Client: The target is a heme-binding protein from Streptomyces: MRGSVTVLDAGGHLLGFRRDDAAVLISGETSTRKAYTALQLDTPTADLVELVRPDGLFHTLPTALDRPLLFLAGGVPLHRDGRLIGAIGFGGGAPEQDHRIVTAAIAEADLA

The starting antibody Fv is: VH: DVQLQESGPSLVKPSQTLSLTCSVTGDSVRSSLWSWIRKFPGNRLEYMGYVKSPRLKGYNPSLKSRISITRDTSKNQYYLDLNSVTTEDTATYYCANSSLEYWGQGTLVTVSA VL: DIVLTQSPATLSVTPGNSVSLSCRASQSIESRLHWYQQKSHESPRLLIKYANRLESGIPSRFSGSGSGTDFTLSINSVETEDFGMYFCQQSYELPLTFGGGTKLEIK

Computed backbone of the complex, before any changes:
């Protein structure tokens, strides 16, 4: 695993961060921004990618806000009993691989 | 293949709430963004709004105070609630996906005393 | 809201002839204009997306052109199954909006 993972609580505060020794340095920032984005919209960032594409419904959103959003797969909201309790993000791999990593972690922890 | 089917009452009295269900098959309600559209007598189409998640949803400003769109991922359904209806809300109501490529068959709702 | 104005409201044509339908937007919508066909008692059917991209399963006699504010749907050699209503729809900004429609009918 060549990346970083960020876990945020429902208020957006850092609960945990880990960066692999071999991960590129920017992976810490991207993992955090993916988690933040998923939390803010209560939506996996993988689902936002198509919406913010040039031909997507929210095509202007990436440039409309001065916020630390990142519209790449790898961020997923966390739920317990249907309630949003936080978000997790992974950065450093291909976006689709990052998404699979976090969704597998969520499924194992029963936090979908 | 994605399939959508509207269901609900065909007759609603003025001042009541119009409630419709869209049942989705061939895709997960959780994984996509879903819309409601209506067609008035006289062939005017109006986009009503969408839902993706509890924090990502939006409504046509013309309906903002009266409309709610929600989902139930366990039933693979999403819903339209339109409050305080009048005869001007008589229309055929459609559910559709985000790109408006897949539409339900539509359900005519008449608002009459 | 972006207003889409379709003209003519009604277009009468003899099968075999070609027609063009117009959609004008109240502001530039780039190429984010889509065309639908709707026959009586049916749901709208997507024909053209993004001004000129023919949807899978739609006959090649349908084509679209334009960008910015002026858009055209063309039907070469109209067939009897082509009669019905045609709507344009913009996806440039929310709320999504539709044109008032053009009725294509037999002459």
């Amino acid at each position: 695993m060549r990346g970083s993972v960020t876990v945020l609580d429902a208020g957006g505060h850092l609960l945990g961060f880990r960066r692999d020794d071999a991960a590129v340095l920017i992976s810490g920032e991207t993992s955090t921004r993916k988690a933040y984005t998923a939390l803010q919209l209560d939506t996996p960032t993988a689902d936002l990618v198509e919406l913010v594409r040039p031909d997507g419904l929210f095509h202007t959103l990436p440039t409309a806000l001065d916020r630390p959003l990142l519209f790449l797969a790898g961020g997923v909201p966390l739920h317990r009993d249907g309630r949003l309790i936080g978000a997790i993000g992974f950065g450093g791999g291909a976006p689709e691989q990052d998404h699979r990593i976090v969704t597998a972690a969520i499924a194992e922890a029963d936090l979908a | 293949d994605v399939q959508l089917q509207e269901s609900g009452p065909s007759l609603v009295k003025p001042s009541q709430t119009l409630s419709l269900t869209c049942s989705v098959t061939g895709d997960s309600v959780r994984s996509s963004l879903w819309s409601w559209i209506r067609k008035f007598p006289g062939n005017r189409l109006e986009y009503m709004g969408y839902v993706k998640s509890p924090r990502l949803k939006g409504y046509n400003p013309s309906l903002k105070s009266r409309i709610s769109i929600t989902r139930d991922t366990s039933k693979n359904q999403y819903y339209l609630d339109l409050n305080s209806v009048t005869t001007e809300d008589t229309a055929t109501y459609y559910c559709a996906n985000s790109s408006l490529e897949y539409w339900g068959q539509g359900t005519l709702v008449t608002v009459s005393a | 809201d972006i207003v889409l104005t379709q003209s003519p409201a009604t277009l009468s044509v003899t099968p075999g002839n070609s027609v063009s339908l117009s959609c004008r937007a109240s502001q530039s919508i780039e190429s984010r204009l889509h065309w639908y066909q709707q026959k009586s008692h049916e749901s709208p059917r997507l024909l053209i997306k993004y001004a000129n991209r023919l949807e899978s399963g739609i006959p090649s006699r349908f084509s679209g052109s334009g960008s910015g504010t002026d858009f055209t749907l063309s039907i070469n050699s109209v067939e009897t199954e082509d009669f019905g209503m045609y709507f344009c729809q913009q996806s440039y900004e929310l709320p999504l909006t539709f044109g008032g429609g053009t009725k294509l009918e037999i002459k």

Consultant: Every structure and effect here is a computed prediction, not a measurement.

Client: Numbering sequentially along the heavy chain (HC) and light chain (LC), how would HC p.Tyr50Glu change engagement with the target?

Consultant: It weakens predicted engagement. HC Tyr50, in CDR-H2, rests against target Phe58, whereas the variant has no reliable placement. A charged carboxylate is probably a poor partner for that hydrophobic ring.

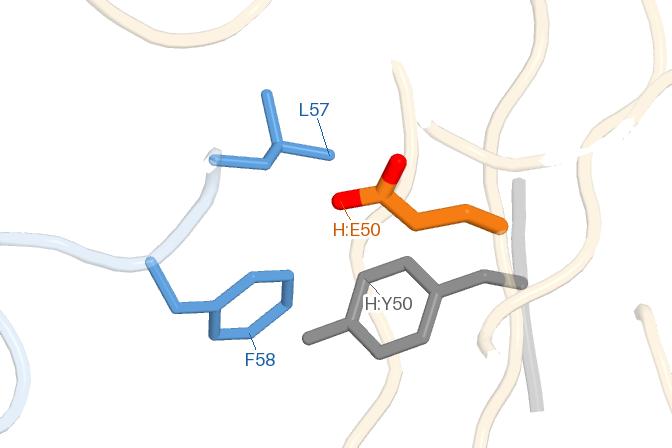
HC p.Tyr50Glu near target Leu57 and Phe58, with the old side chain gray, the new one orange and the target's residues blue. Here and below, any dashes link polar atoms that lie close in one sampled model; only those that persist from model to model count as bonds in the text.

Client: What happens to binding with HC p.Leu33Phe and HC p.Arg55Val?

Consultant: Predicted binding deteriorates. HC Leu33, in CDR-H1, nestles against target Leu51, Leu57 and Phe58. HC Arg55, in CDR-H2, hydrogen-bonds to the backbone of target Leu39 and lies along Gln40, Leu41, Asp42 and Leu84. The variant's position is uncertain, but phenylalanine may crowd the first site, and valine lacks the reach for the second.

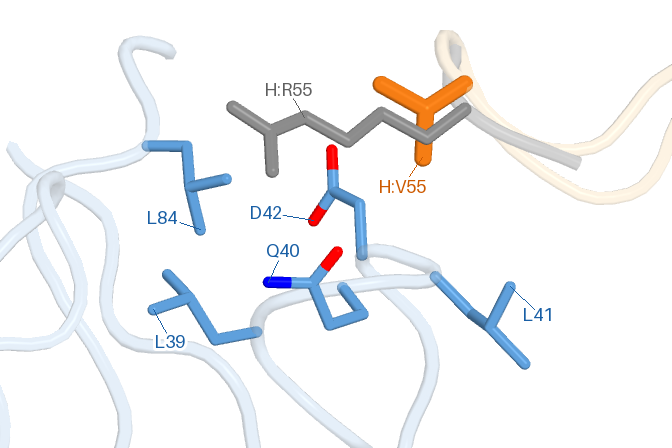
HC p.Arg55Val laid onto the baseline pose, with target Leu39, Gln40, Leu41, Asp42 and Leu84.

Client: Do LC p.Ser91Gly and LC p.Leu94Tyr favour or disfavour binding?

Consultant: The prediction is that they disfavour it. In CDR-L3, LC Ser91 grazes target His59, while LC Leu94 meets target Leu57 and Phe58. No clear arrangement emerges afterwards. Glycine could loosen the loop, or tyrosine could be too bulky.

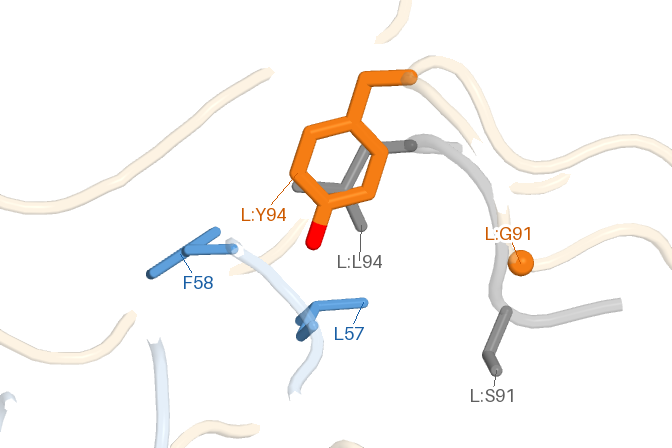
LC p.Leu94Tyr and LC p.Ser91Gly beside target Leu57 and Phe58.

Client: Briefly: HC p.Ser31Lys with HC p.Arg55Trp, and binding?

Consultant: Impaired, as modelled. HC Ser31, in CDR-H1, only brushes target Asp47. Lysine might pair with that acid, but the variant has no dependable pose to show it. Rigid tryptophan may also struggle to reproduce arginine's hydrogen bond to the target backbone.

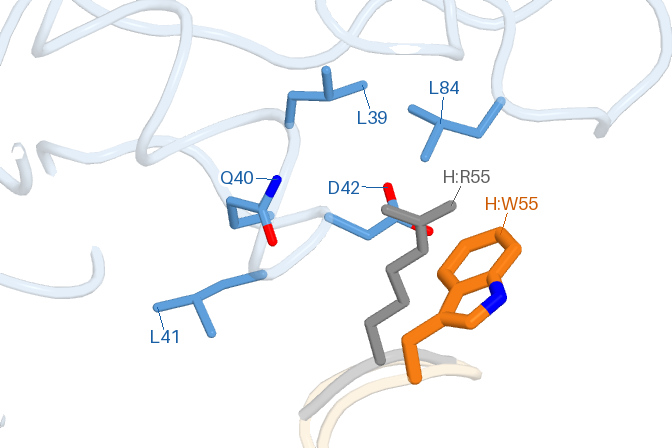
HC p.Arg55Trp superimposed on the baseline pose, with target Leu39, Gln40, Leu41, Asp42 and Leu84.

Client: Do HC p.Ser53Tyr and LC p.Leu96Ile improve binding?

Consultant: No, they make predicted binding worse. HC Ser53, in CDR-H2, hydrogen-bonds to target Thr43 and the backbone of Leu41 and Asp42. LC Leu96, in CDR-L3, contacts target Leu57. The new contacts are unresolved. Tyrosine may overfill serine's polar niche, though isoleucine's different branching could also matter.

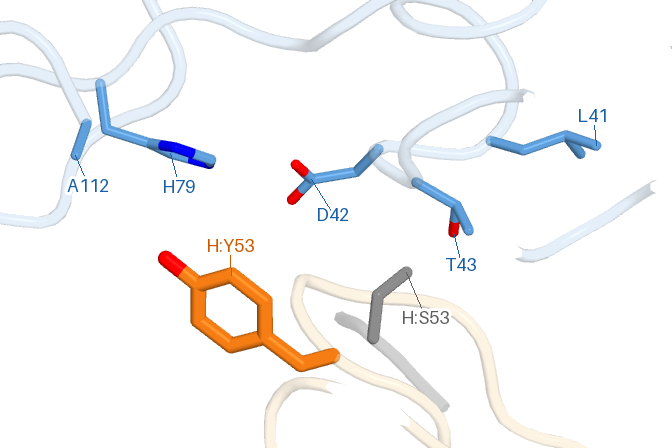
HC p.Ser53Tyr laid onto the baseline pose, with target Leu41, Asp42 and Thr43.

Client: True or false: HC p.Arg55Met with LC p.Leu96Tyr would cost some binding.

Consultant: True, a loss is predicted, and the fit becomes uncertain. Methionine keeps much of arginine's length but cannot donate its hydrogen bond to target Leu39. Tyrosine adds bulk where leucine meets target Leu57. Either could be responsible.

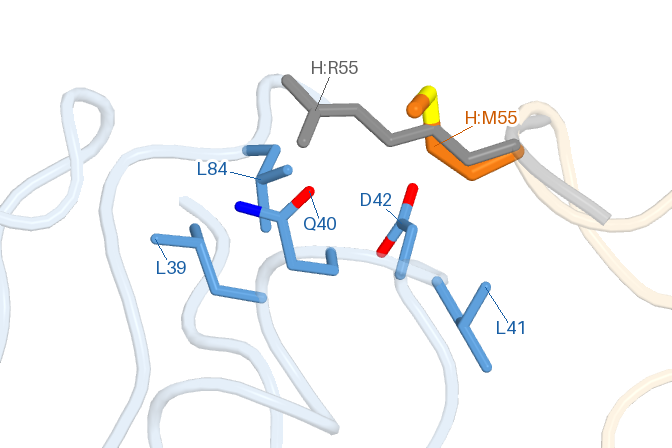
HC p.Arg55Met overlaid on the baseline pose, with target Leu39, Gln40, Leu41, Asp42 and Leu84.

Client: How would HC p.Ser99Tyr change engagement?

Consultant: It greatly strengthens predicted engagement, and this variant becomes the baseline. HC Ser99, in CDR-H3, has no lasting contact with the target. Tyrosine lies against target Glu50, Gly56 and Leu57, hydrogen-bonding to Glu50 and the Leu57 backbone. A large ring with a polar tip seems well suited to this previously unused, partly polar surface.

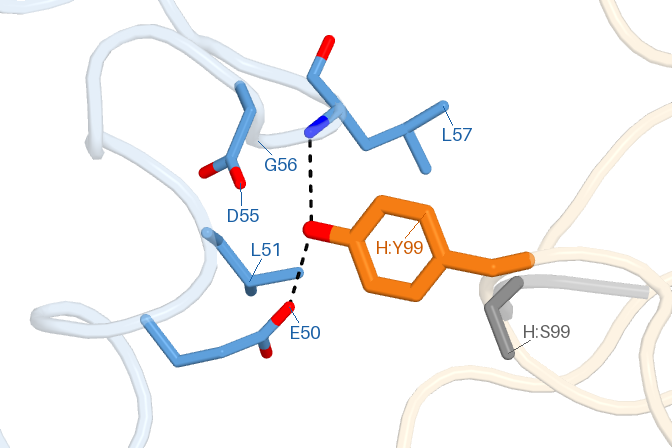
HC p.Ser99Tyr among target Glu50, Leu51, Asp55, Gly56 and Leu57.

Client: What happens to binding with HC p.Pro54His and LC p.Arg32Asn?

Consultant: Predicted binding deteriorates sharply. HC Pro54, in CDR-H2, skims target Asp42. LC Arg32, in CDR-L1, leans on target His59 and hydrogen-bonds to it and to the backbone of target Pro54. The variant cannot be placed reliably. Asparagine is probably too short to bridge those partners, and losing proline may relax CDR-H2.

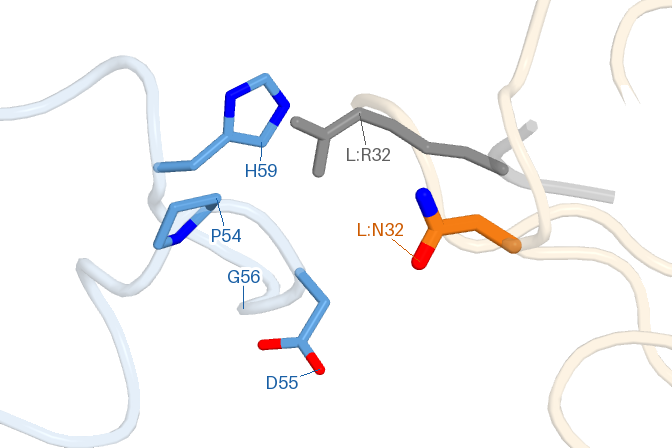
LC p.Arg32Asn near target Pro54, Asp55, Gly56 and His59.

Client: Comment on whether HC p.Arg30Pro and LC p.Leu94Met favour binding.

Consultant: They favour it in the prediction, and both join the baseline. HC position 30, in CDR-H1, makes only glancing contact with target Asp47 before and after. LC Leu94 touches target Phe58 in the outgoing baseline, whereas methionine touches Leu57. Flexible methionine may settle more comfortably, or proline may steady its loop, but their contributions cannot be separated.

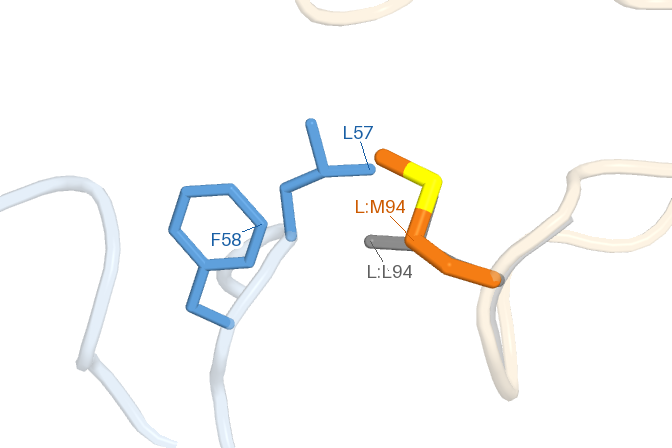
LC p.Leu94Met beside target Leu57 and Phe58.

Client: Briefly: LC p.Tyr50His with LC p.Tyr92Ser?

Consultant: They improve predicted binding, giving a new baseline. In CDR-L2, histidine still rests on target Asp55 but lacks tyrosine's hydrogen bond to its backbone, while nearby LC Arg53 gains a salt bridge to Asp55. In CDR-L3, serine keeps the backbone hydrogen bond to target His59 without tyrosine's packing. LC Met94 also loses touch with target Leu57. The new salt bridge may outweigh these losses.

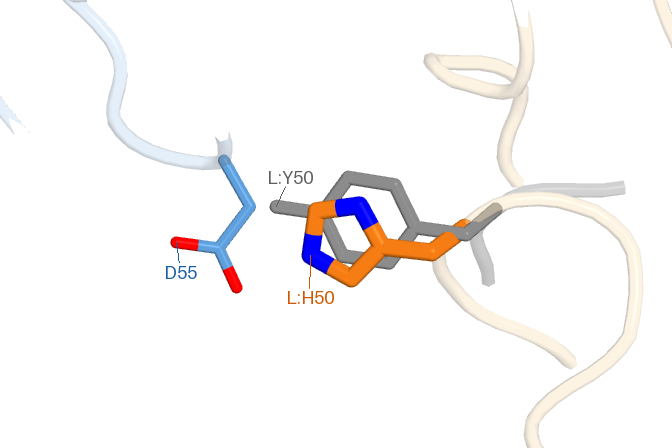
LC p.Tyr50His next to target Asp55.

Client: Do HC p.Ser53Glu and HC p.Arg55Lys improve binding?

Consultant: No, predicted binding is much worse, with no trustworthy pose. Glutamate puts a negative charge where serine sits against target Asp42, which could cause repulsion. Lysine keeps arginine's charge but lacks its broad hydrogen-bonding head for reaching target Leu39.

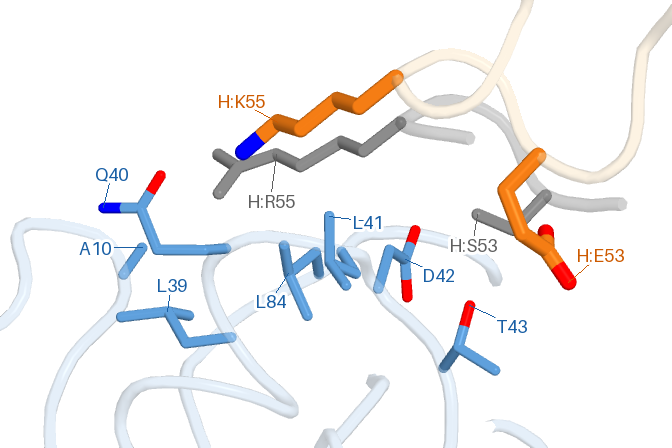
HC p.Arg55Lys and HC p.Ser53Glu near target Leu39, Gln40, Leu41, Asp42, Thr43 and Leu84.

Client: True or false: LC p.Ser92Val would cost some binding.

Consultant: True, the computed binding falls. Both residues make the same backbone hydrogen bond to target His59, so the contacts do not explain the difference.

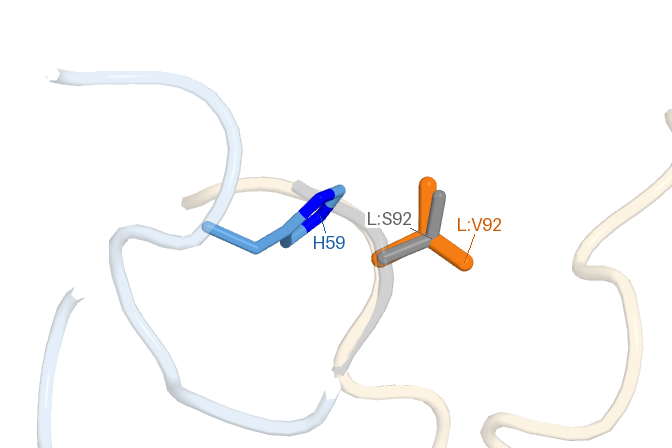
LC p.Ser92Val beside target His59.

Client: How would HC p.Pro54Thr and LC p.Arg32Phe change engagement?

Consultant: They greatly weaken predicted engagement. Threonine gains a hydrogen bond to target Asp42, and LC Met94 returns to target Leu57. Phenylalanine lies against target Asp55 and His59, but arginine's hydrogen bonds to target Pro54 and His59 are gone. Packing apparently cannot replace them, although removing the HC proline may contribute too.

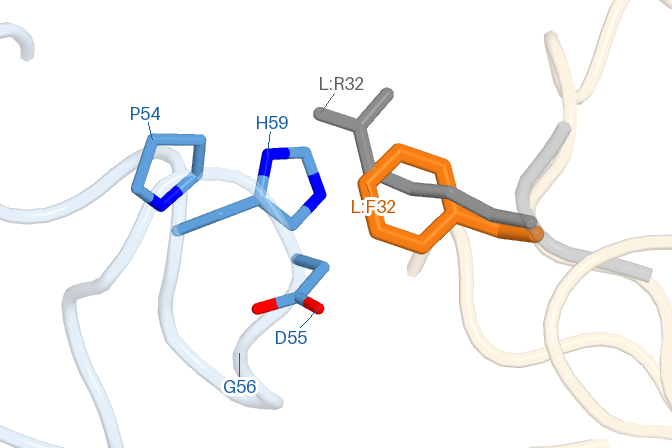
LC p.Arg32Phe with target Pro54, Asp55, Gly56 and His59.

Client: What happens to binding with HC p.Arg55Met and HC p.Ser98Leu?

Consultant: It is expected to deteriorate badly. Methionine again removes the group that bonds to target Leu39. HC Ser98, in CDR-H3, scarcely reaches target Leu57, and leucine might crowd neighbouring HC Tyr99. The variant's placement is too uncertain to tell.

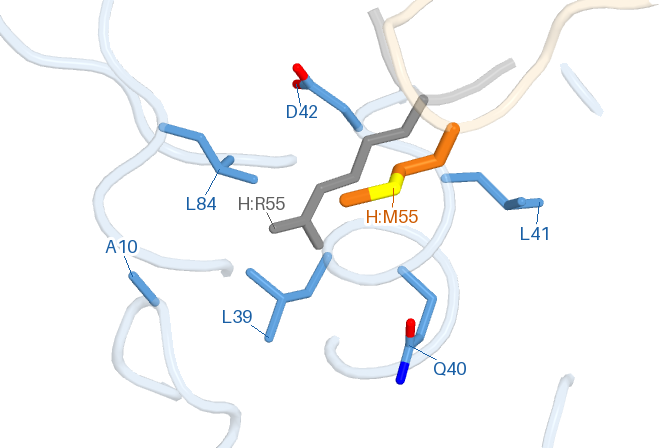
HC p.Arg55Met near target Leu39, Gln40, Leu41, Asp42 and Leu84.

Client: Do HC p.Tyr50Ile and LC p.Arg32Gln favour or disfavour binding?

Consultant: They strongly disfavour predicted binding, and no convincing pose remains. Isoleucine is hydrophobic but offers target Phe58 no aromatic face. Glutamine can hydrogen-bond but is shorter than arginine and may not span target Pro54 and His59.

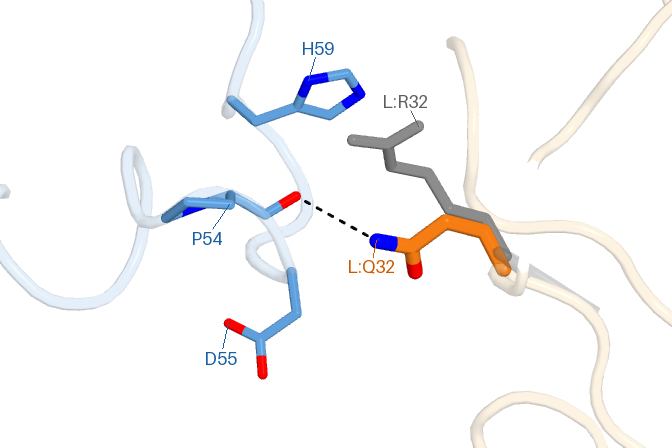
LC p.Arg32Gln near target Pro54, Asp55 and His59.

Client: Briefly: HC p.Tyr99Asn with LC p.Ser91Glu?

Consultant: They severely impair predicted binding. Asparagine retains none of tyrosine's steady contacts with target Glu50, Gly56 and Leu57. Glutamate presses on hydrophobic target Leu57, which serine only grazes, and LC Ser92 loses its hydrogen bond to target His59. Losing tyrosine probably matters, given its earlier benefit alone, but glutamate may add to the cost.

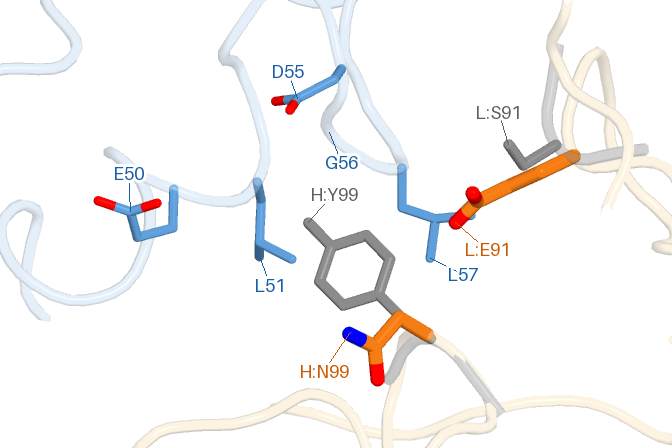
HC p.Tyr99Asn and LC p.Ser91Glu with target Glu50, Leu51, Asp55, Gly56 and Leu57.

Client: Which design comes out best overall?

Consultant: The one carrying HC p.Arg30Pro, HC p.Ser99Tyr, LC p.Tyr50His, LC p.Tyr92Ser and LC p.Leu94Met. Its interface is confidently modelled, and its predicted binding far exceeds the starting design's: VH: DVQLQESGPSLVKPSQTLSLTCSVTGDSVPSSLWSWIRKFPGNRLEYMGYVKSPRLKGYNPSLKSRISITRDTSKNQYYLDLNSVTTEDTATYYCANSYLEYWGQGTLVTVSA VL: DIVLTQSPATLSVTPGNSVSLSCRASQSIESRLHWYQQKSHESPRLLIKHANRLESGIPSRFSGSGSGTDFTLSINSVETEDFGMYFCQQSSEMPLTFGGGTKLEIK

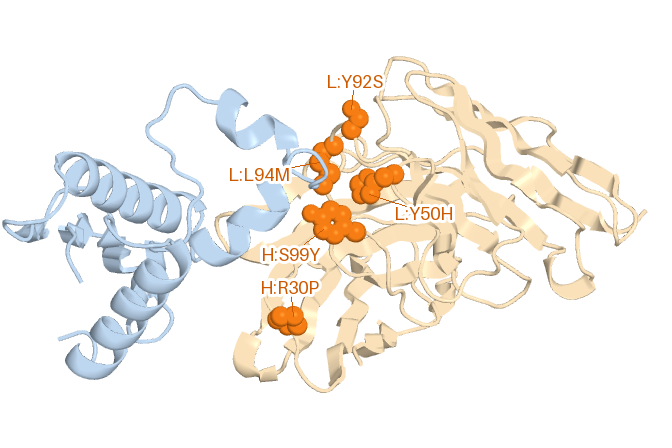
The final complex, with the target pale blue, the binder pale orange and the side chains that differ from the start as orange spheres.

Client: What does this target want from a binder?

Consultant: The predictions favour hydrophobic cover for target Leu51, Leu57 and Phe58, supplied by HC Leu33, Tyr50 and Leu56 and LC Leu96. The clearest gain is tyrosine at HC 99, combining packing with hydrogen bonds to target Glu50 and Leu57.

Around that patch, they favour long arginines at HC 55 and LC 32 that reach target backbone, and small serines at HC 53 and LC 92. Positive side chains meet the target's acids: HC Lys52 pairs with Asp47, which also hydrogen-bonds to HC Ser31, and LC Arg53 pairs with Asp55.

They argue against glutamate beside target Phe58, Leu57 or Asp42, extra bulk at HC 53, valine at LC 92, and replacing the arginine at HC 55 or LC 32. Most of these warnings come from paired mutations, so blame at any one position remains an inference.